The target is ribosome-binding factor A from the Parcubacteria group: MAKHKDEKLLFHLKDLAGDFLSRNSNRTSLITVTNVIMSSDLKRASILLSVLPKEKERVALLFANRLRPEFKEYVKEHSRMRILPQVTFLPDIGEQNRLRIEELSQSDRRPTQT

The starting design is a 68-residue minibinder: SEEEIEDRQIALIIYLFENGYIDIDLSDEEWEKLEKKGKEFAEYLIKKGEKEPFSEEEIEAFLKMLNQ

A model of the two together, with the target as the first chain:
């Protein structure tokens, strides 16, 4: 029971963060929310971002974290959450590693002429 | 300024995460300590006029603070 409510919370925060960042972005980079990880007591949330181009990642992450008070207000307006987690925006290192591994695997694939 | 301190604090946390010094699944106590000590360290670095990238000495000093 608690696990299902936690999953709905995670999806809701993910959607709200995506909407919020798209509305507040200056369009110099593409910011995608890839995951939300909650602490066991639900007081903290880590929101993982993927940023393109990669060179804009640090700026985008600093930008997102500077907007945390505004994001809290956005969540209040668009949800029924009474207790809002403390949010930190972090890079999605796992997604970056997965894409790199897939790229290396493709270079090792066998051509049809073998 | 408060914005400079926050930016440096966040940059430090991202640096630690990217380089494997901390994981995503820290306890609430570890997160609270990281944020509090990170802010104090960011203030220190700004007052010294230190700029990015973080030096090995700075990171080592910060990690010692966290382990206390």
């Amino acid at each position: 029971m608690a696990k299902h409510k936690d999953e709905k919370l995670l999806f809701h925060l993910k959607d709200l963060a995506g909407d919020f960042l798209s509305r507040n972005s200056n369009r110099t980079s593409l910011i995608t929310v890839t995951n939300v990880i909650m602490s066991s007591d639900l007081k903290r949330a880590s929101i993982l971002l993927s940023v393109l181009p990669k060179e804009k990642e640090r700026v985008a992450l600093l930008f997102a974290n500077r907007l945390r008070p505004e994001f809290k207000e956005y969540v209040k307006e668009h949800s029924r959450m009474r207790i809002l987690p403390q949010v930190t925006f972090l890079p999605d290192i796992g997604e970056q590693n997965r894409l790199r591994i897939e790229e290396l695997s493709q270079s090792d694939r066998r051509p049809t002429q073998t | 300024s408060e914005e400079e301190i926050e930016d440096r604090q966040i940059a430090l946390i991202i640096y630690l995460f990217e380089n494997g010094y901390i994981d995503i699944d820290l306890s609430d106590e570890e997160w609270e300590k990281l944020e509090k000590k990170g802010k104090e360290f960011a203030e220190y670095l700004i007052k010294k006029g230190e700029k990015e990238p973080f030096s090995e000495e700075e990171i080592e000093a910060f990690l010692k603070m966290l382990n206390q």

The site spans helical residues E57, R58, L61, L62, N65, R66 and R68 of the target, its strand residues I37, M38, R44, S46, L48, T88, L90 and P91, and its loop residues S39, S40, D41, K43 and I93. The binder's first helix lays I10, I14 and F17 across the largely nonpolar surface formed by target L61, L62, L90, P91 and I93. Binder D7 and E35 form salt bridges with target R66 and R44, respectively. All structures and outcomes here are computed predictions, with no experimental measurements behind them.

Each candidate is built on and compared with the reference, the best design so far, which is initially the starting design.

With F17V in place, predicted binding stays about level. F17, in the first helix, rests against target L90, P91 and I93, whereas the smaller valine reaches only P91. The binder also shifts on the target, which may offset the lost contacts. The reference is unchanged.

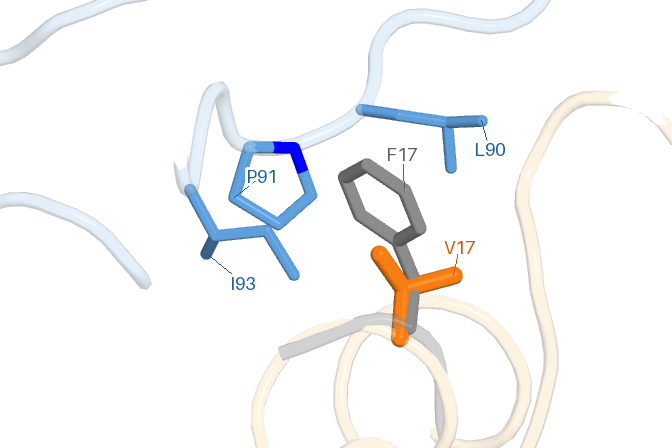
F17V near target L90, P91 and I93, with the old binder laid onto the new pose, the old side chain gray, the new one orange and target residues blue. Only one of the repeated predictions is pictured each time, with dashes for its possible hydrogen bonds; the text follows the consensus of the predictions, so the two can differ.

For the E18I/E35Y/E52S variant, the predicted binding affinity declines sharply. In the reference, first-helix E18 touches target P91 and lies near the like-charged E57, second-helix E35 bonds to target R44 and Q86, and loop residue E52 has no steady partner. The candidate cannot be placed reliably on the target. Losing the R44 salt bridge is a plausible cause, but the substitutions cannot be judged separately.

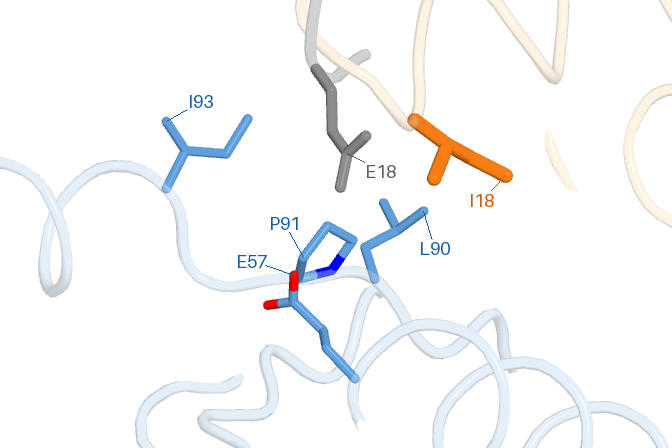
E18I, laid onto the earlier pose, beside target E57, L90, P91 and I93.

For the I10V variant, the computed strength of binding persists. The shorter side chain keeps target N65 but no longer reaches L62, apparently at little cost. The reference retains isoleucine.

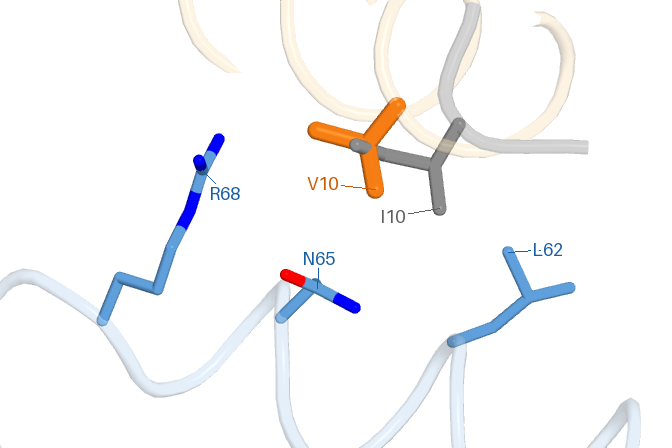
I10V beside target L62, N65 and R68.

With D7N, E35K and E52R in place, predicted binding falls steeply, and no dependable pose emerges. Asparagine removes the charge that pairs with target R66, while lysine puts a positive charge where the binder meets target R44. All three substitutions make the binder more positive, which probably suits this arginine-rich site poorly.

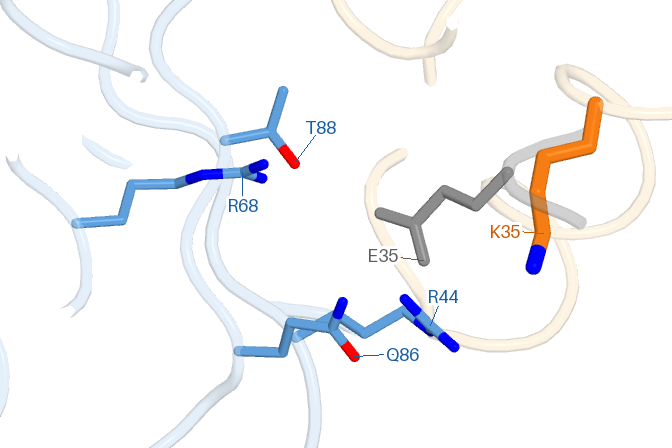
E35K, laid onto the earlier pose, near target R44, R68, Q86 and T88.

For the I14W variant, the modelled binding affinity declines greatly. Binder I14 fits against target L61 and P91, where helix and strand meet. With tryptophan the binder has no well-defined position, suggesting that the large indole ring lacks room.

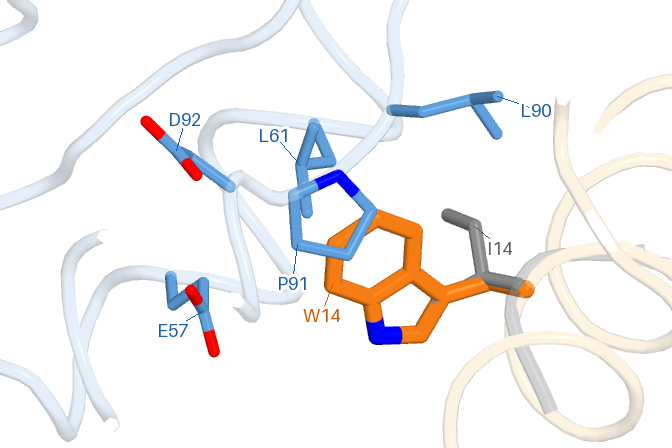
I14W, laid onto the earlier pose, among target E57, L61, L90 and P91.

For the I14Y variant, the predicted strength of binding shrinks drastically. Again the fit against target L61 and P91 gives way to an uncertain pose. Tyrosine is smaller than tryptophan, but both are rigid and bulkier than isoleucine, so crowding could account for both results.

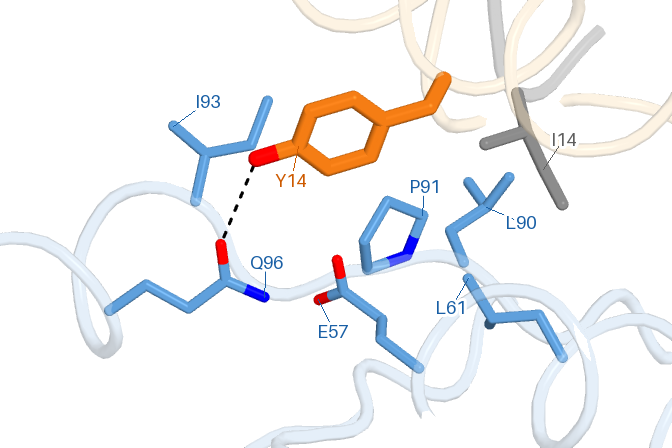
I14Y among target E57, L61, L90, P91 and I93.

With I10M in place, predicted binding rises. Methionine keeps the contacts with target L62 and N65 and extends to T88 on the strand. Elsewhere, binder D28 now meets target K43, and binder W31 meets T88. Since valine and isoleucine perform alike here, the benefit may come from the reach and flexibility of an unbranched side chain. This candidate becomes the reference.

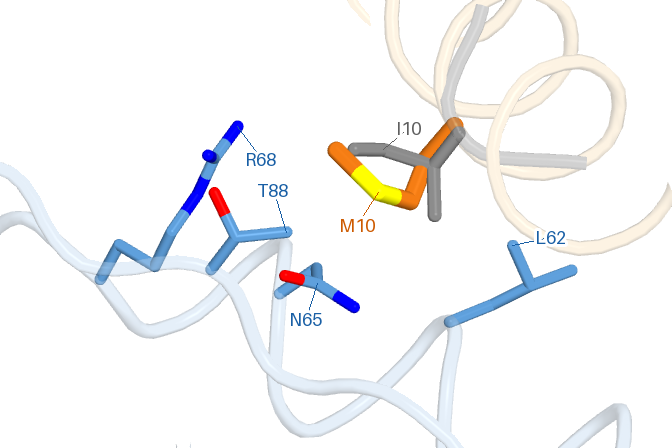
I10M beside target L62, N65, R68 and T88.

For the D7E/D28W/E52Q variant, the expected binding affinity declines sharply. In the new reference, binder D7, D28 and E52 form salt bridges with target R66, R44 and R58, respectively. The candidate lengthens the first acid and neutralizes the others, putting a bulky ring on the second helix, and its placement becomes unreliable. Disrupted charge pairing is a likely explanation, though no single substitution is isolated.

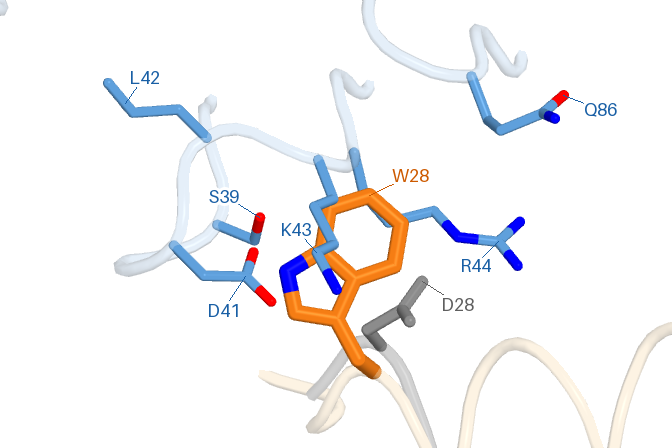
D28W, laid onto the earlier pose, near target S39, D41, K43 and R44.

For the D7Y/M10Q/D28Y variant, the modelled strength of binding shrinks severely. Tyrosines replace the acids facing target R66 and R44, and a polar amide replaces the methionine lying against target L62, N65 and T88. No trustworthy pose results, and the loss could reflect charge, packing or both.

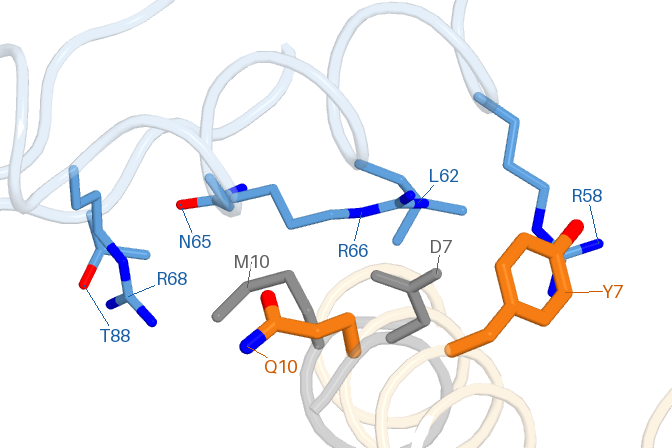
M10Q and D7Y near target L62, N65, R66 and T88.

With I14T, W31S and E32V in place, predicted binding falls a long way. Threonine brings a hydroxyl to the nonpolar contact with target L61 and P91. In the second helix, serine removes the ring that covers target R44, T88 and L90, while valine replaces a glutamate that only grazes R44. The candidate finds no convincing pose, perhaps because both helices give up nonpolar surface at the interface.

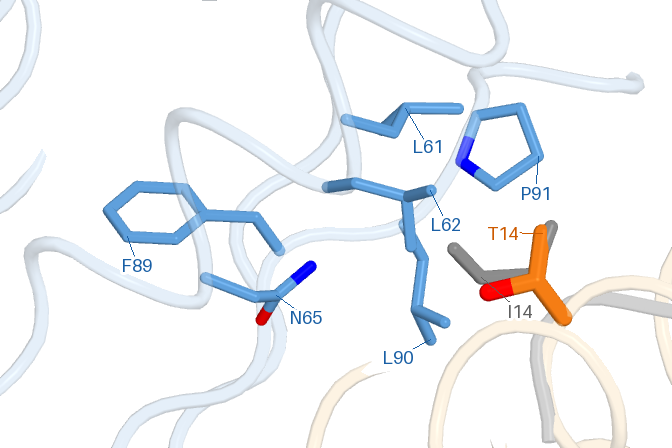
I14T, laid onto the earlier pose, among target L61, L62, L90 and P91.

For the D7S variant, the computed binding affinity declines steeply. Serine still hydrogen-bonds to target R66, but the salt bridge is gone. Nearby, target L62 trades binder M10 for A11 and I14, and binder D28 loses target K43. Because this substitution stands alone, it shows that position 7 matters in the predictions, and it suggests that a neutral hydrogen bond cannot replace the charge pair.

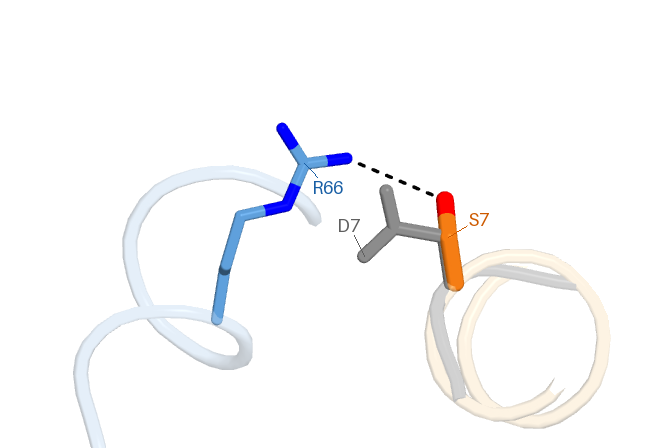
D7S beside target R66, with the old binder laid onto the new pose.

For the Y15H/I24P/K51G variant, the predicted strength of binding grows. Loop residue I24 lies against target I37, S46, L48 and L90; proline keeps I37 and makes a backbone hydrogen bond with S46. Binder D28 gains a backbone hydrogen bond with target D41. In the first helix, H15 brushes target R58 where tyrosine has no steady partner, and loop position 51 makes no lasting contact in either form. Proline may hold its loop in a favorable shape, but the credit belongs to the set, and all three substitutions enter the reference.

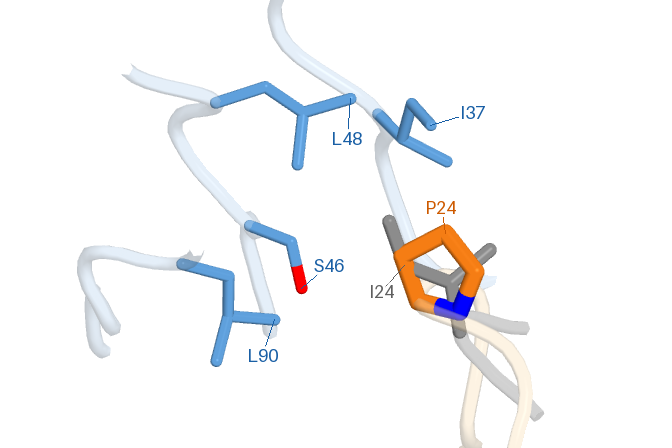
I24P beside target I37, S46, L48 and L90.

With E18D, P24D and E32H in place, modelled binding falls sharply. In this reference, binder E18 touches target P91 and forms a salt bridge with R58, which the shorter aspartate may struggle to reach. P24D puts a charge beside the nonpolar target I37 and frees the loop backbone, while E32H alters a marginal contact with target R44. The pose is too uncertain to distinguish these effects.

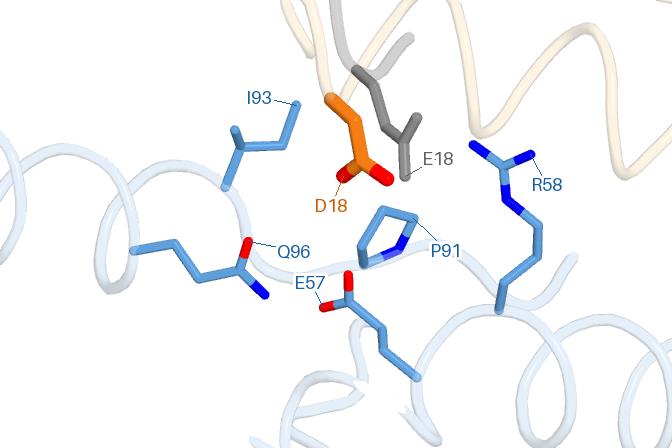
E18D near target E57, R58, P91 and I93.

For the W31M variant, the predicted binding affinity declines. Methionine retains target R44 and T88 but loses L90. A flexible chain probably covers this strand surface less well than a broad, flat indole, and tryptophan stays.

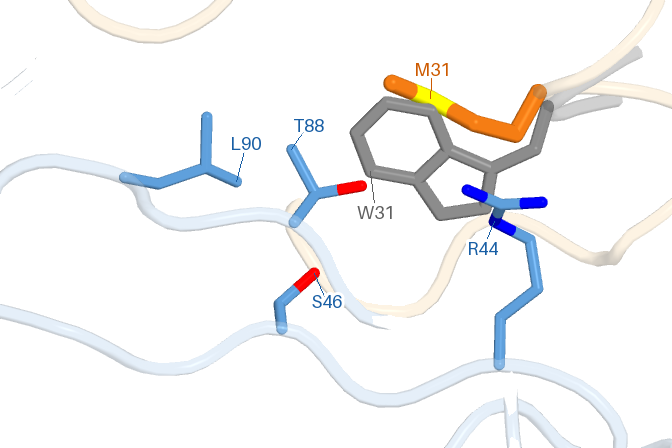
W31M beside target R44, S46, T88 and L90.

For the F17T variant, the expected strength of binding shrinks. Phenylalanine touches only target L90 in this reference, whereas threonine touches L90 and P91. Binder P24 and D25 also gain contacts with target L48 and I37, respectively. The contacts therefore do not explain the loss, although a small polar residue generally buries less nonpolar surface.

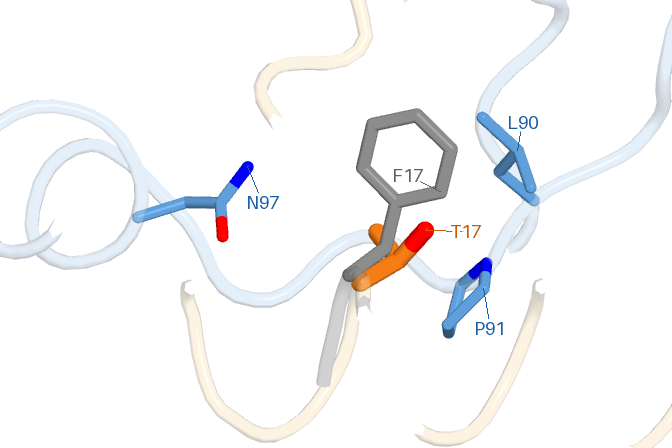
F17T near target L90, P91 and N97, with the old binder laid onto the new pose.

With S27K in place, predicted binding rises. Serine, in the loop just before the second helix, only skims target S39, D41 and R44. Lysine settles against D41. Its length and positive charge plausibly suit this acidic loop residue, although no salt bridge is seen. The substitution joins the reference.

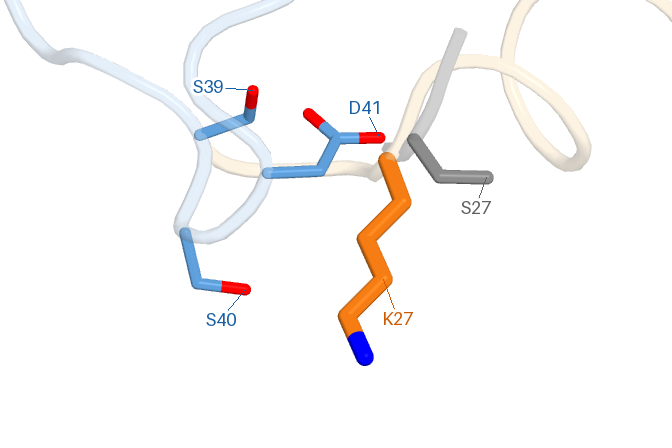
S27K beside target S39, S40 and D41.

For the W31M variant of this new reference, the computed binding affinity declines. This time both tryptophan and methionine contact target R44 and T88, so a lost L90 contact cannot explain both W31M results. The extent of packing, perhaps including the ring lying along the arginine, is the more consistent inference.

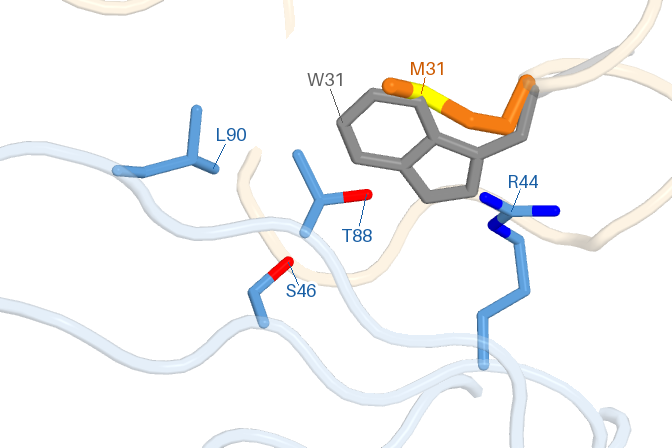
W31M with target R44, S46, T88 and L90.

For the F17V variant, the predicted strength of binding shrinks greatly. Phenylalanine here spans target L90, P91 and I93. Valine gives up I93, and binder D7 loses a contact with target L62. The same substitution is about neutral in the starting design, where the pose shifts, so the present interface may be less able to adjust. Tolerance in one background does not guarantee tolerance in another.

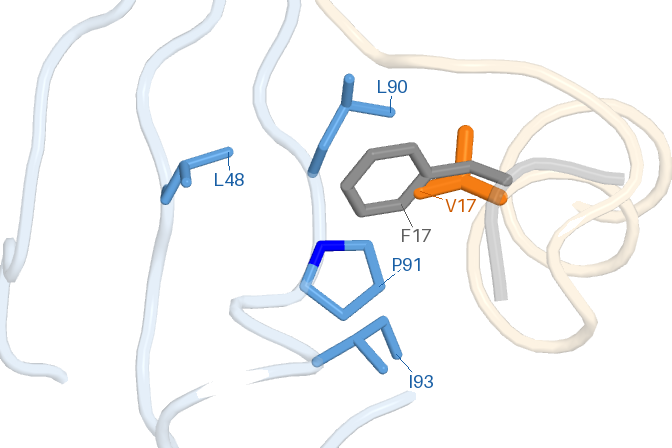
F17V beside target L48, L90, P91 and I93.

The best design overall carries I10M, Y15H, I24P, S27K and K51G. It has a confidently modelled interface and is predicted to bind far better than the starting design.

Its sequence is: SEEEIEDRQMALIIHLFENGYIDPDLKDEEWEKLEKKGKEFAEYLIKKGEGEPFSEEEIEAFLKMLNQ

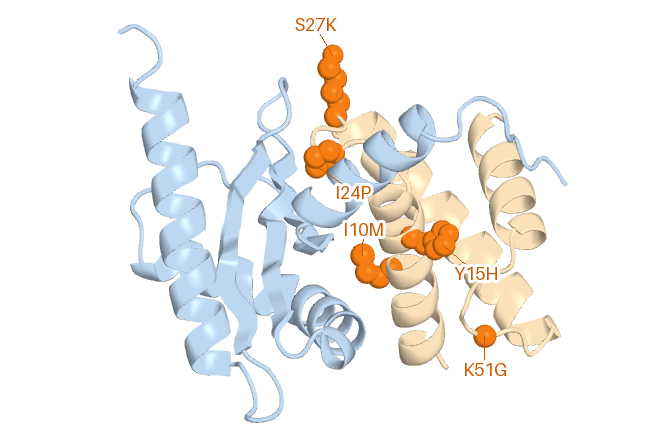
The whole final complex, with the target pale blue, the binder pale orange and the side chains that differ from the start as orange spheres.

Against this target, the predictions favor a fitted nonpolar stripe on the binder's first helix. Position 10 does best with methionine, which reaches from target L62 and N65 to T88. Position 14 favors isoleucine over large aromatics against target L61 and P91, while position 17, in the improved designs, favors phenylalanine over smaller residues along target L90, P91 and I93. On the second helix, position 31 favors the broad ring of tryptophan against target R44 and T88.

Around this core, the predictions favor acids facing the target's arginines: binder D7 with R66, D28 and E35 with R44, and E18 and E52 with R58. The evidence is clearest for D7, since the others change only in combination. In the loop between the first two helices, lysine at position 27 suits target D41, and proline at position 24, beside target I37 and S46, belongs to a favorable set of substitutions. The changes to avoid are neutralizing or reversing the paired acids, crowding position 14, and removing the aromatic rings at positions 17 and 31.